Biochemist: Our target is a DUF306 domain-containing protein from Alphaproteobacteria: MQATRGSIQFLGRLSGAGELACDGEPMGHATFEIDGFRARTGEVVGSGEIRMTPAELDRAFGRTNLTLTTDEGRVLAVRFSGKRHNASENAAHADITGDLPAAKHWRR

The starting binder is a nanobody, numbered sequentially: QVQLVESGGGLVQVGGSLRLSCVVSGSTYDDYFIGWYRQAPGKRREMVADIIADDDIQYAGSVKGRFTISRDNAKKTSYLQMNNVKPEDTGVYYCRLFDDGFYWGQGTQVTVSS

Backbone model:
Amino acid sequence: MQATRGSIQFLGRLSGAGELACDGEPMGHATFEIDGFRARTGEVVGSGEIRMTPAELDRAFGRTNLTLTTDEGRVLAVRFSGKRHNASENAAHADITGDLPAAKHWRR
Amino acid sequence: QVQLVESGGGLVQVGGSLRLSCVVSGSTYDDYFIGWYRQAPGKRREMVADIIADDDIQYAGSVKGRFTISRDNAKKTSYLQMNNVKPEDTGVYYCRLFDDGFYWGQGTQVTVSS
């Protein structure tokens, strides 16, 4: 019998609010809705939307070393995906890593 | 290294049809999740259709009943069949794969003309 690897898993959605920063420079208040996924290693990663004022998103978009500190104190790494959007929209898609809840704490 | 290549984009008339393909190459496990996203000028990148389990397919409300996602595991290819296209379907279409991490293709342009 071959040993089997663990499987990947969709964990559900996480929503909340926090503060976005770039290398400690405040970028603004954000709300988020994130789909969570478990890798075979057990690592939890996310994909979803970050909502901020259009001006704040314009300043933050495309930057590296973005962190979102949630109201619960979790520190998430944020990387916006896609092309720079115009300043009228208040949401952007991002890949999310860092201190996401462990797999067992997710709700669908 | 995993790579995704989208194809099949182009110009299509309102009400017409187009089929997009996403070929997955490189080392993957067979149980990866795959989906399609799009980004129109001035808009955020948004989910269009996503296969997140063998029988769990999600569609954006704006495309339900018009678009169909499928996959052919033997060919490592995902398809997005776009029917009854509308001007708001114009944008760059990207496939996204989850296999212990997220991978994005470079995109294929779809332009819906009136």

How does it sit?

Structural biologist: Every structure and binding change here is computed, not measured. The binder's F33, F98 and F102 surround target F37 on a face of strands. Its D31 and D100 pair with target R40, and D56 with target R108, both in loops. Framework R44 reaches target E49 and E89.

Biochemist: Binder F33 in CDR1 contacts target I8, Q9, F10 and F37, while F102 in CDR3 covers target F37, V45, G46 and S47. Do F33Y and F102Y leave predicted affinity intact?

Structural biologist: No, it drops sharply, and no reliable pose emerges. The added hydroxyls may be costly to bury, though either could be responsible.

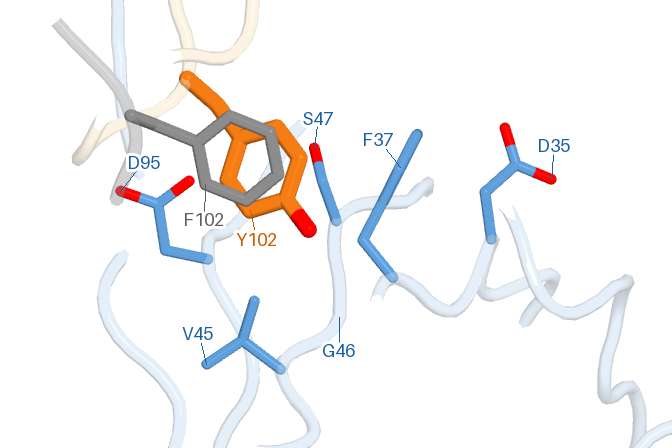
F102Y near target F37, V45 and S47, with the old side chain gray, the new orange and the target blue. Throughout, dashed lines are the polar contacts of just the one model drawn; the discussion ignores those that don't recur across predictions.

Biochemist: In CDR1, Y29 touches target R5 and R40, hydrogen-bonding to R5, and D31 pairs with R40. Where does the Y29A/D31P mutant land against the parent sequence?

Structural biologist: Far below it in the predictions. Alanine only grazes target R40, and proline rests against R5. Losing both polar interactions probably loosens the loop's hold.

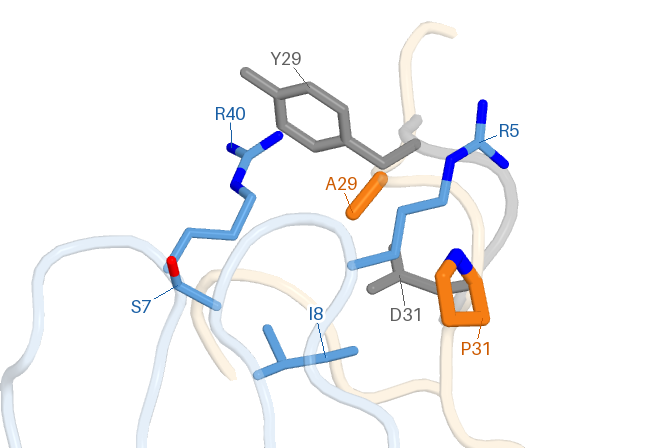
Y29A and D31P near target R5 and R40.

Biochemist: Y29F removes the hydroxyl near target R5, and F102L replaces the ring over target V45. Would they impair recognition?

Structural biologist: Yes, predicted recognition suffers badly, with no dependable pose. Staying hydrophobic seems insufficient at one or both positions.

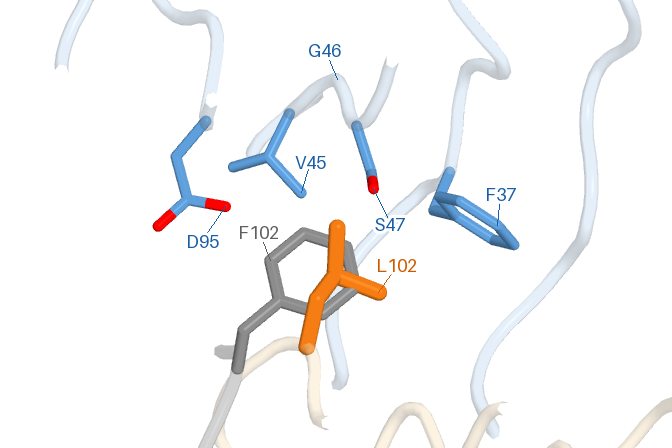
F102L near target F37 and V45.

Biochemist: Neither A53 nor Q58 in CDR2 makes steady contact. Does predicted affinity survive A53D with Q58Y?

Structural biologist: It actually increases, and this mutant becomes the parent sequence. Both residues brush target R108. An acid and an aromatic ring could each suit arginine, but such light contacts explain little.

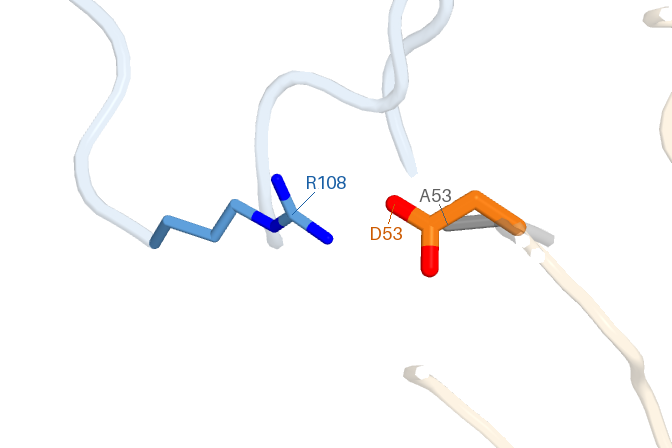
A53D near target R108.

Biochemist: Binder Y32 grazes target I8 and R40, R96 hydrogen-bonds to target S47, and D99 pairs with R40. Where does Y32D/R96A/D99E land?

Structural biologist: Far below the parent sequence, with no trustworthy predicted pose. Removing a ring and a hydrogen bond while lengthening an acid leaves several possible causes.

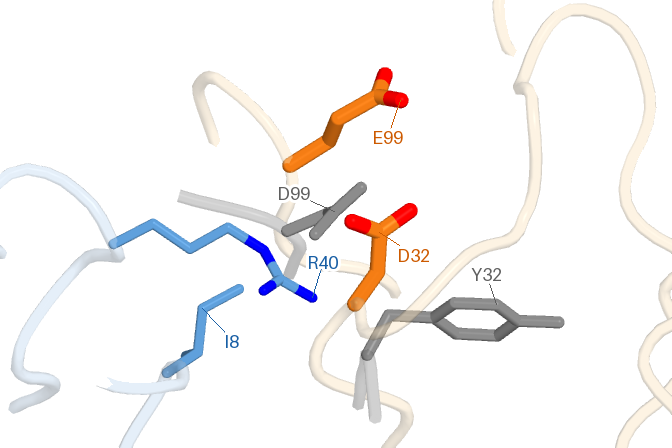
Y32D and D99E near target I8 and R40.

Biochemist: Binder T28 has no steady partner, while F98 lies against target I8, F37, R38 and V45. Suppose I say T28V with F98Y impairs recognition. True?

Structural biologist: True, the predicted loss is large and the pose uncertain. I suspect the hydroxyl at 98, among mostly nonpolar neighbours.

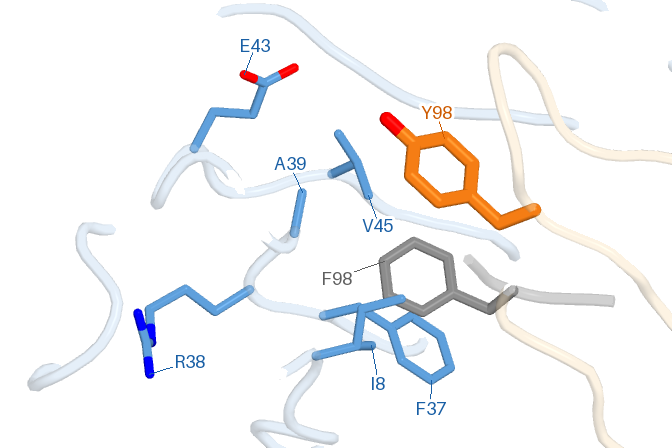
F98Y near target I8, F37 and V45.

Biochemist: Next, T28V joins F33I and I52N. The old F33 spans target I8, Q9, F10 and F37, and I52 touches F10. Is predicted affinity preserved?

Structural biologist: It rises, giving a new parent sequence. V28 makes no steady contact, I33 keeps target I8, Q9 and F37, and N52 grazes I8. The pose shifts: framework Y37, R44 and M47 gain target D35, E33 and F10, respectively, while contacts with target K83 and E89 go. Smaller side chains may permit this reseating.

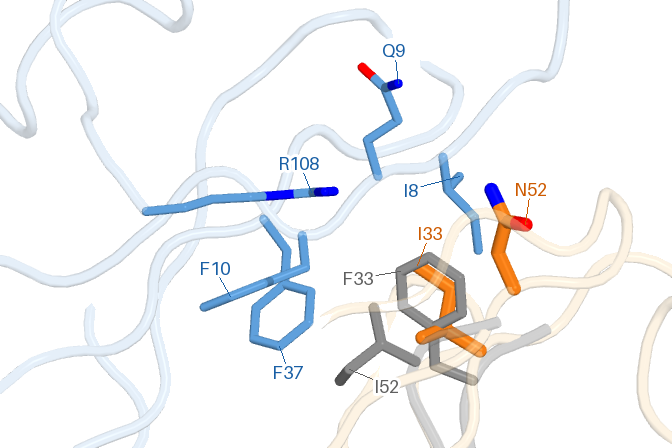
F33I and I52N near target I8, F10 and F37.

Biochemist: Binder Y58 now touches target F10 and R108, and F98 meets I8, F37, A39 and V45. How does Y58F/F98W compare?

Structural biologist: It is predicted to be much weaker, without a convincing pose. Tryptophan may overfill the site, although the lost hydroxyl at 58 could also matter.

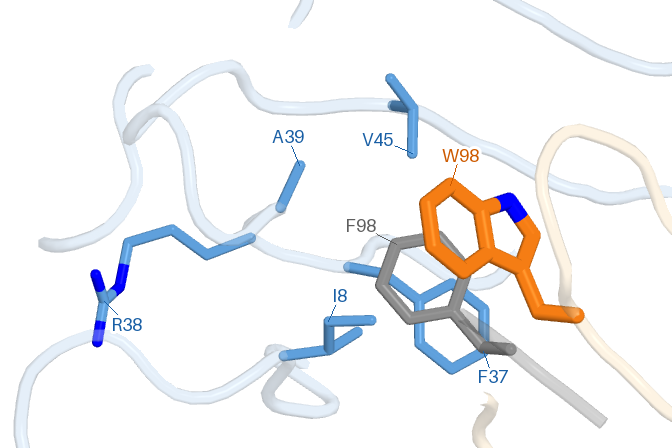
F98W near target I8, F37 and V45.

Biochemist: Binder Y32 skims target I8 and R40, D100 holds R40 by charge and a backbone hydrogen bond, and F102 covers target V45. Would Y32W, D100V and F102T hurt recognition?

Structural biologist: Severely, by prediction, and no clear pose remains. Valine cannot form a salt bridge, and threonine probably covers too little of the strands.

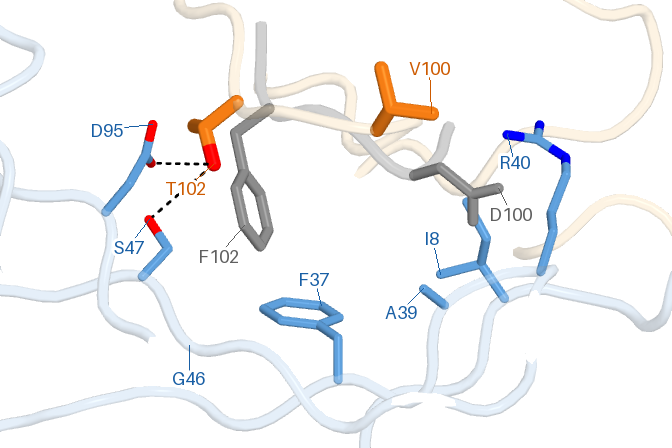
F102T and D100V near target F37 and R40.

Biochemist: Y58R replaces the ring against target F10 and R108, and D100W the acid on target R40. Does predicted affinity hold?

Structural biologist: No, it falls steeply, and the pose is unresolved. Arginine could repel target R108, while tryptophan sacrifices a charge pair.

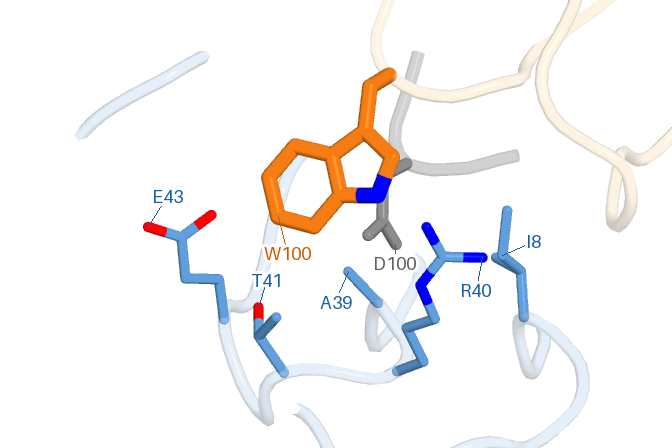
D100W near target A39 and R40.

Biochemist: Binder D56 pairs with target R108, R96 now rests on target F37, and D99 pairs with R40. Where does D56E/R96Y/D99N fall?

Structural biologist: On par in predicted binding, so the parent sequence stays. E56 hydrogen-bonds to target Q9, Y96 keeps target F37, and N99 grazes I8. New hydrogen bonds from binder R45 to target R13 and H93 may offset the lost salt bridges.

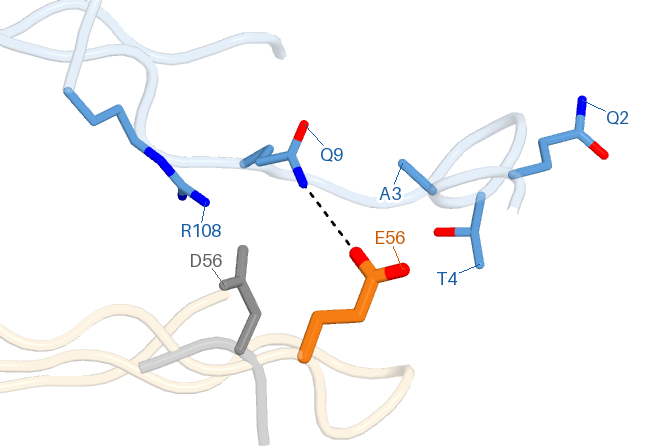
D56E near target Q9 and R108.

Biochemist: I33F restores the ring where isoleucine meets target I8, Q9 and F37, and D100E lengthens the acid on target R40. Is recognition impaired?

Structural biologist: Yes, predicted binding weakens. F33 trades target Q9 for F10, E100 finds no steady partner, and binder D56 loses target R108. The ring may displace neighbouring loops.

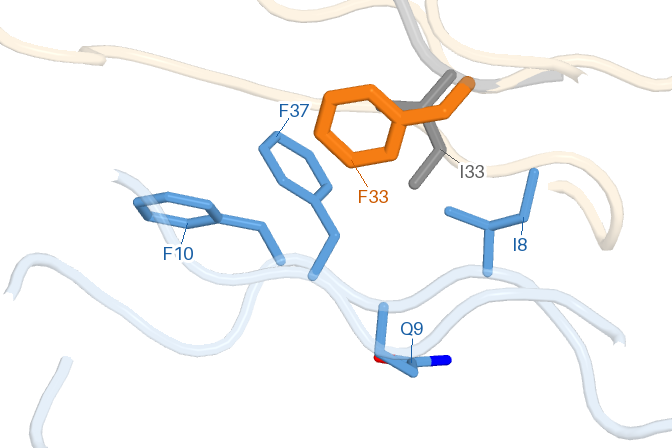
I33F near target I8, Q9, F10 and F37.

Biochemist: Binder N52 grazes target I8, and R96 leans on target F37. Do N52D and R96K maintain predicted affinity?

Structural biologist: No, it drops greatly. D52 brushes target F10, and K96 gains target S47 and a salt bridge to D95. But the pose shifts, breaking framework contacts with target D35 and E33, which may outweigh those gains.

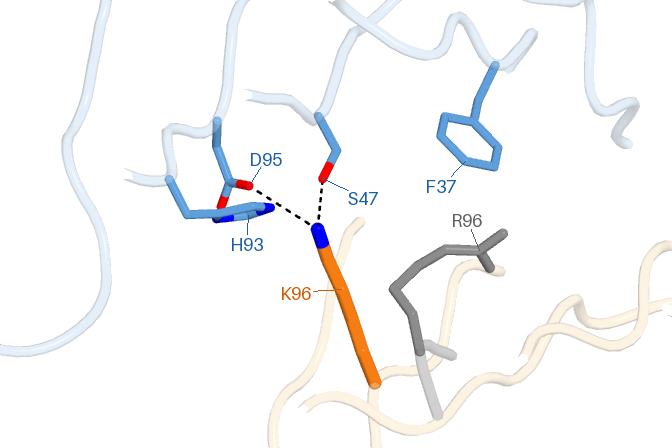
R96K near target F37, S47 and D95.

Biochemist: Binder D31 and D100 both pair with target R40, while N52 skims I8. Where does D31F/N52S/D100Y land?

Structural biologist: Far below, in the predictions. F31 hydrogen-bonds to target R40 through its own backbone, Y100 lies against R40, and S52 still skims I8. Those contacts apparently cannot replace two salt bridges.

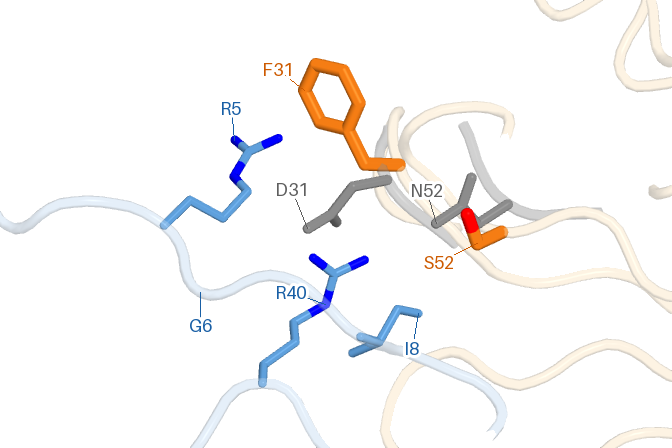
D31F and N52S near target I8 and R40.

Biochemist: Binder I57 grazes target R108, D99 pairs with R40, and F102 covers its strand patch. I57E, D99T and F102Y would impair recognition: true?

Structural biologist: True, predicted binding is much weaker. E57 has no steady contact, and T99 only brushes target I8 and R40. Y102 reaches target D95 and hydrogen-bonds to G46's backbone, but leaves V45. Binder D31 and D56 also lose their salt bridges, plausibly adding to the cost.

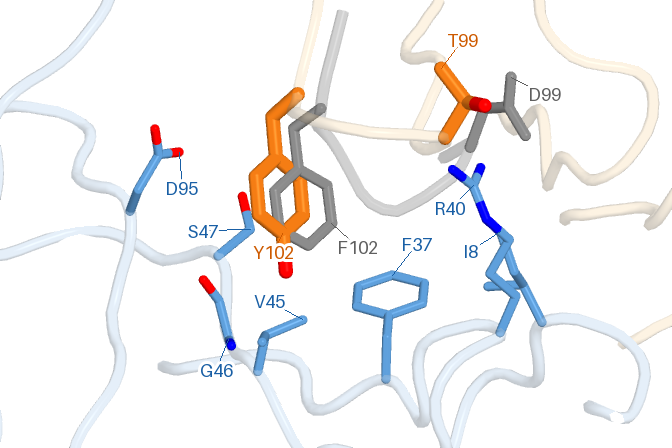
F102Y and D99T near target R40, V45, G46 and D95.

Biochemist: Binder Y29 and D100 contact target R40, and D56 pairs with R108. Is predicted affinity intact after Y29N, D56F and D100G?

Structural biologist: No, it drops. None of the replacements makes steady contact, and binder D99 releases target R40 too. The arginines probably lose too many partners.

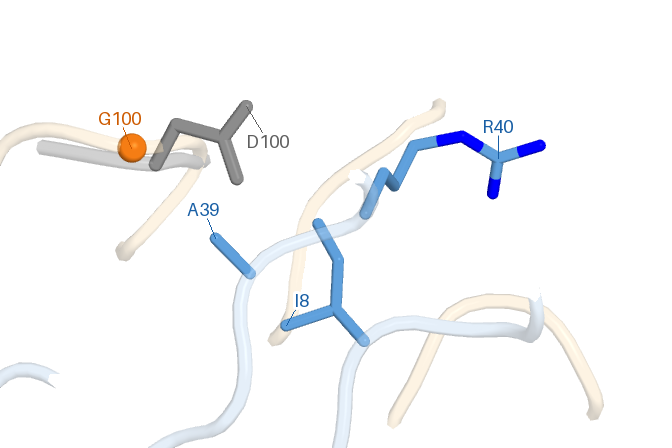
D100G near target A39 and R40.

Biochemist: In CDR3, D100 grips target R40, while G101 has no steady contact. Where does D100E/G101S land?

Structural biologist: Above the parent sequence in predicted binding, so it takes over. E100 pairs with target R40, although binder D99 loses that salt bridge. Binder I33 gains target F10, and N52 hydrogen-bonds to I8's backbone. S101 has no steady partner but might stiffen the loop. Glutamate found no partner alongside I33F, so context seems important.

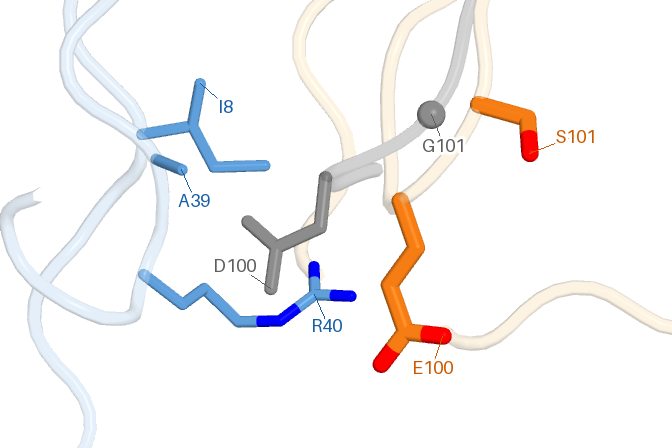
D100E and G101S near target R40.

Biochemist: Binder I57 hydrogen-bonds through its backbone to target R108, Y58 touches F10 and R108, and F102 covers target F37 and V45. Would I57W, Y58F and F102N impair recognition?

Structural biologist: Yes, the predicted loss is large. W57 and F58 preserve those contacts, while N102 exchanges its packing for hydrogen bonds to target S47 and D95. Binder W104 also loses target H93. Lost nonpolar coverage is the likeliest explanation.

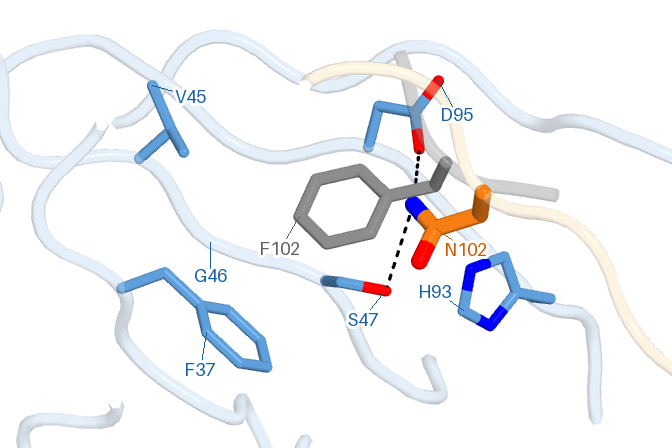
F102N near target F37, S47 and D95.

Biochemist: Which design comes out best overall?

Structural biologist: The one carrying T28V, F33I, I52N, A53D, Q58Y, D100E and G101S, with a confident modelled interface and far better predicted binding than the start: QVQLVESGGGLVQVGGSLRLSCVVSGSVYDDYIIGWYRQAPGKRREMVADINDDDDIYYAGSVKGRFTISRDNAKKTSYLQMNNVKPEDTGVYYCRLFDESFYWGQGTQVTVSS

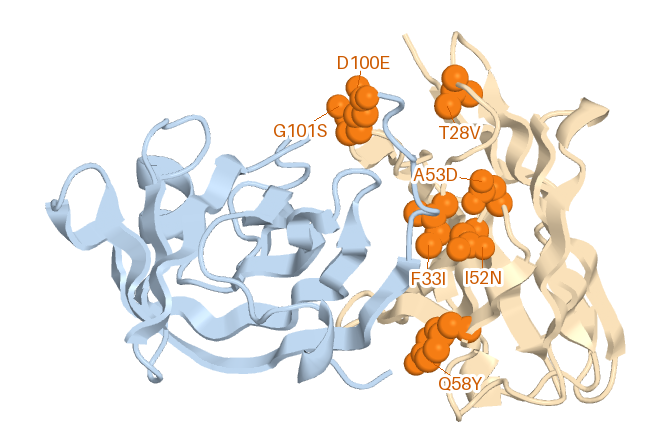
The final complex, target pale blue and binder pale orange, with side chains that differ from the start as orange spheres.

Biochemist: What does this target want from a binder?

Structural biologist: The predictions favor nonpolar coverage of target I8, F10, F37 and V45, using isoleucine at binder 33, methionine at 47 and phenylalanine at 98 and 102. Around that, they favor acids at 31 and 100 for target R40, and D56 with Y58 for target R108. Binder N52 and D53 hydrogen-bond to target I8 and S7. In the framework, Y37 meets target D35, and R44 pairs with E33 and E49.

They argue against stripping several acids from the target's arginines, or replacing either CDR3 phenylalanine, even when a polar substitute gains hydrogen bonds. Every mutant altering 98 or 102 fares far worse, though each carries other mutations, so individual effects remain inferences.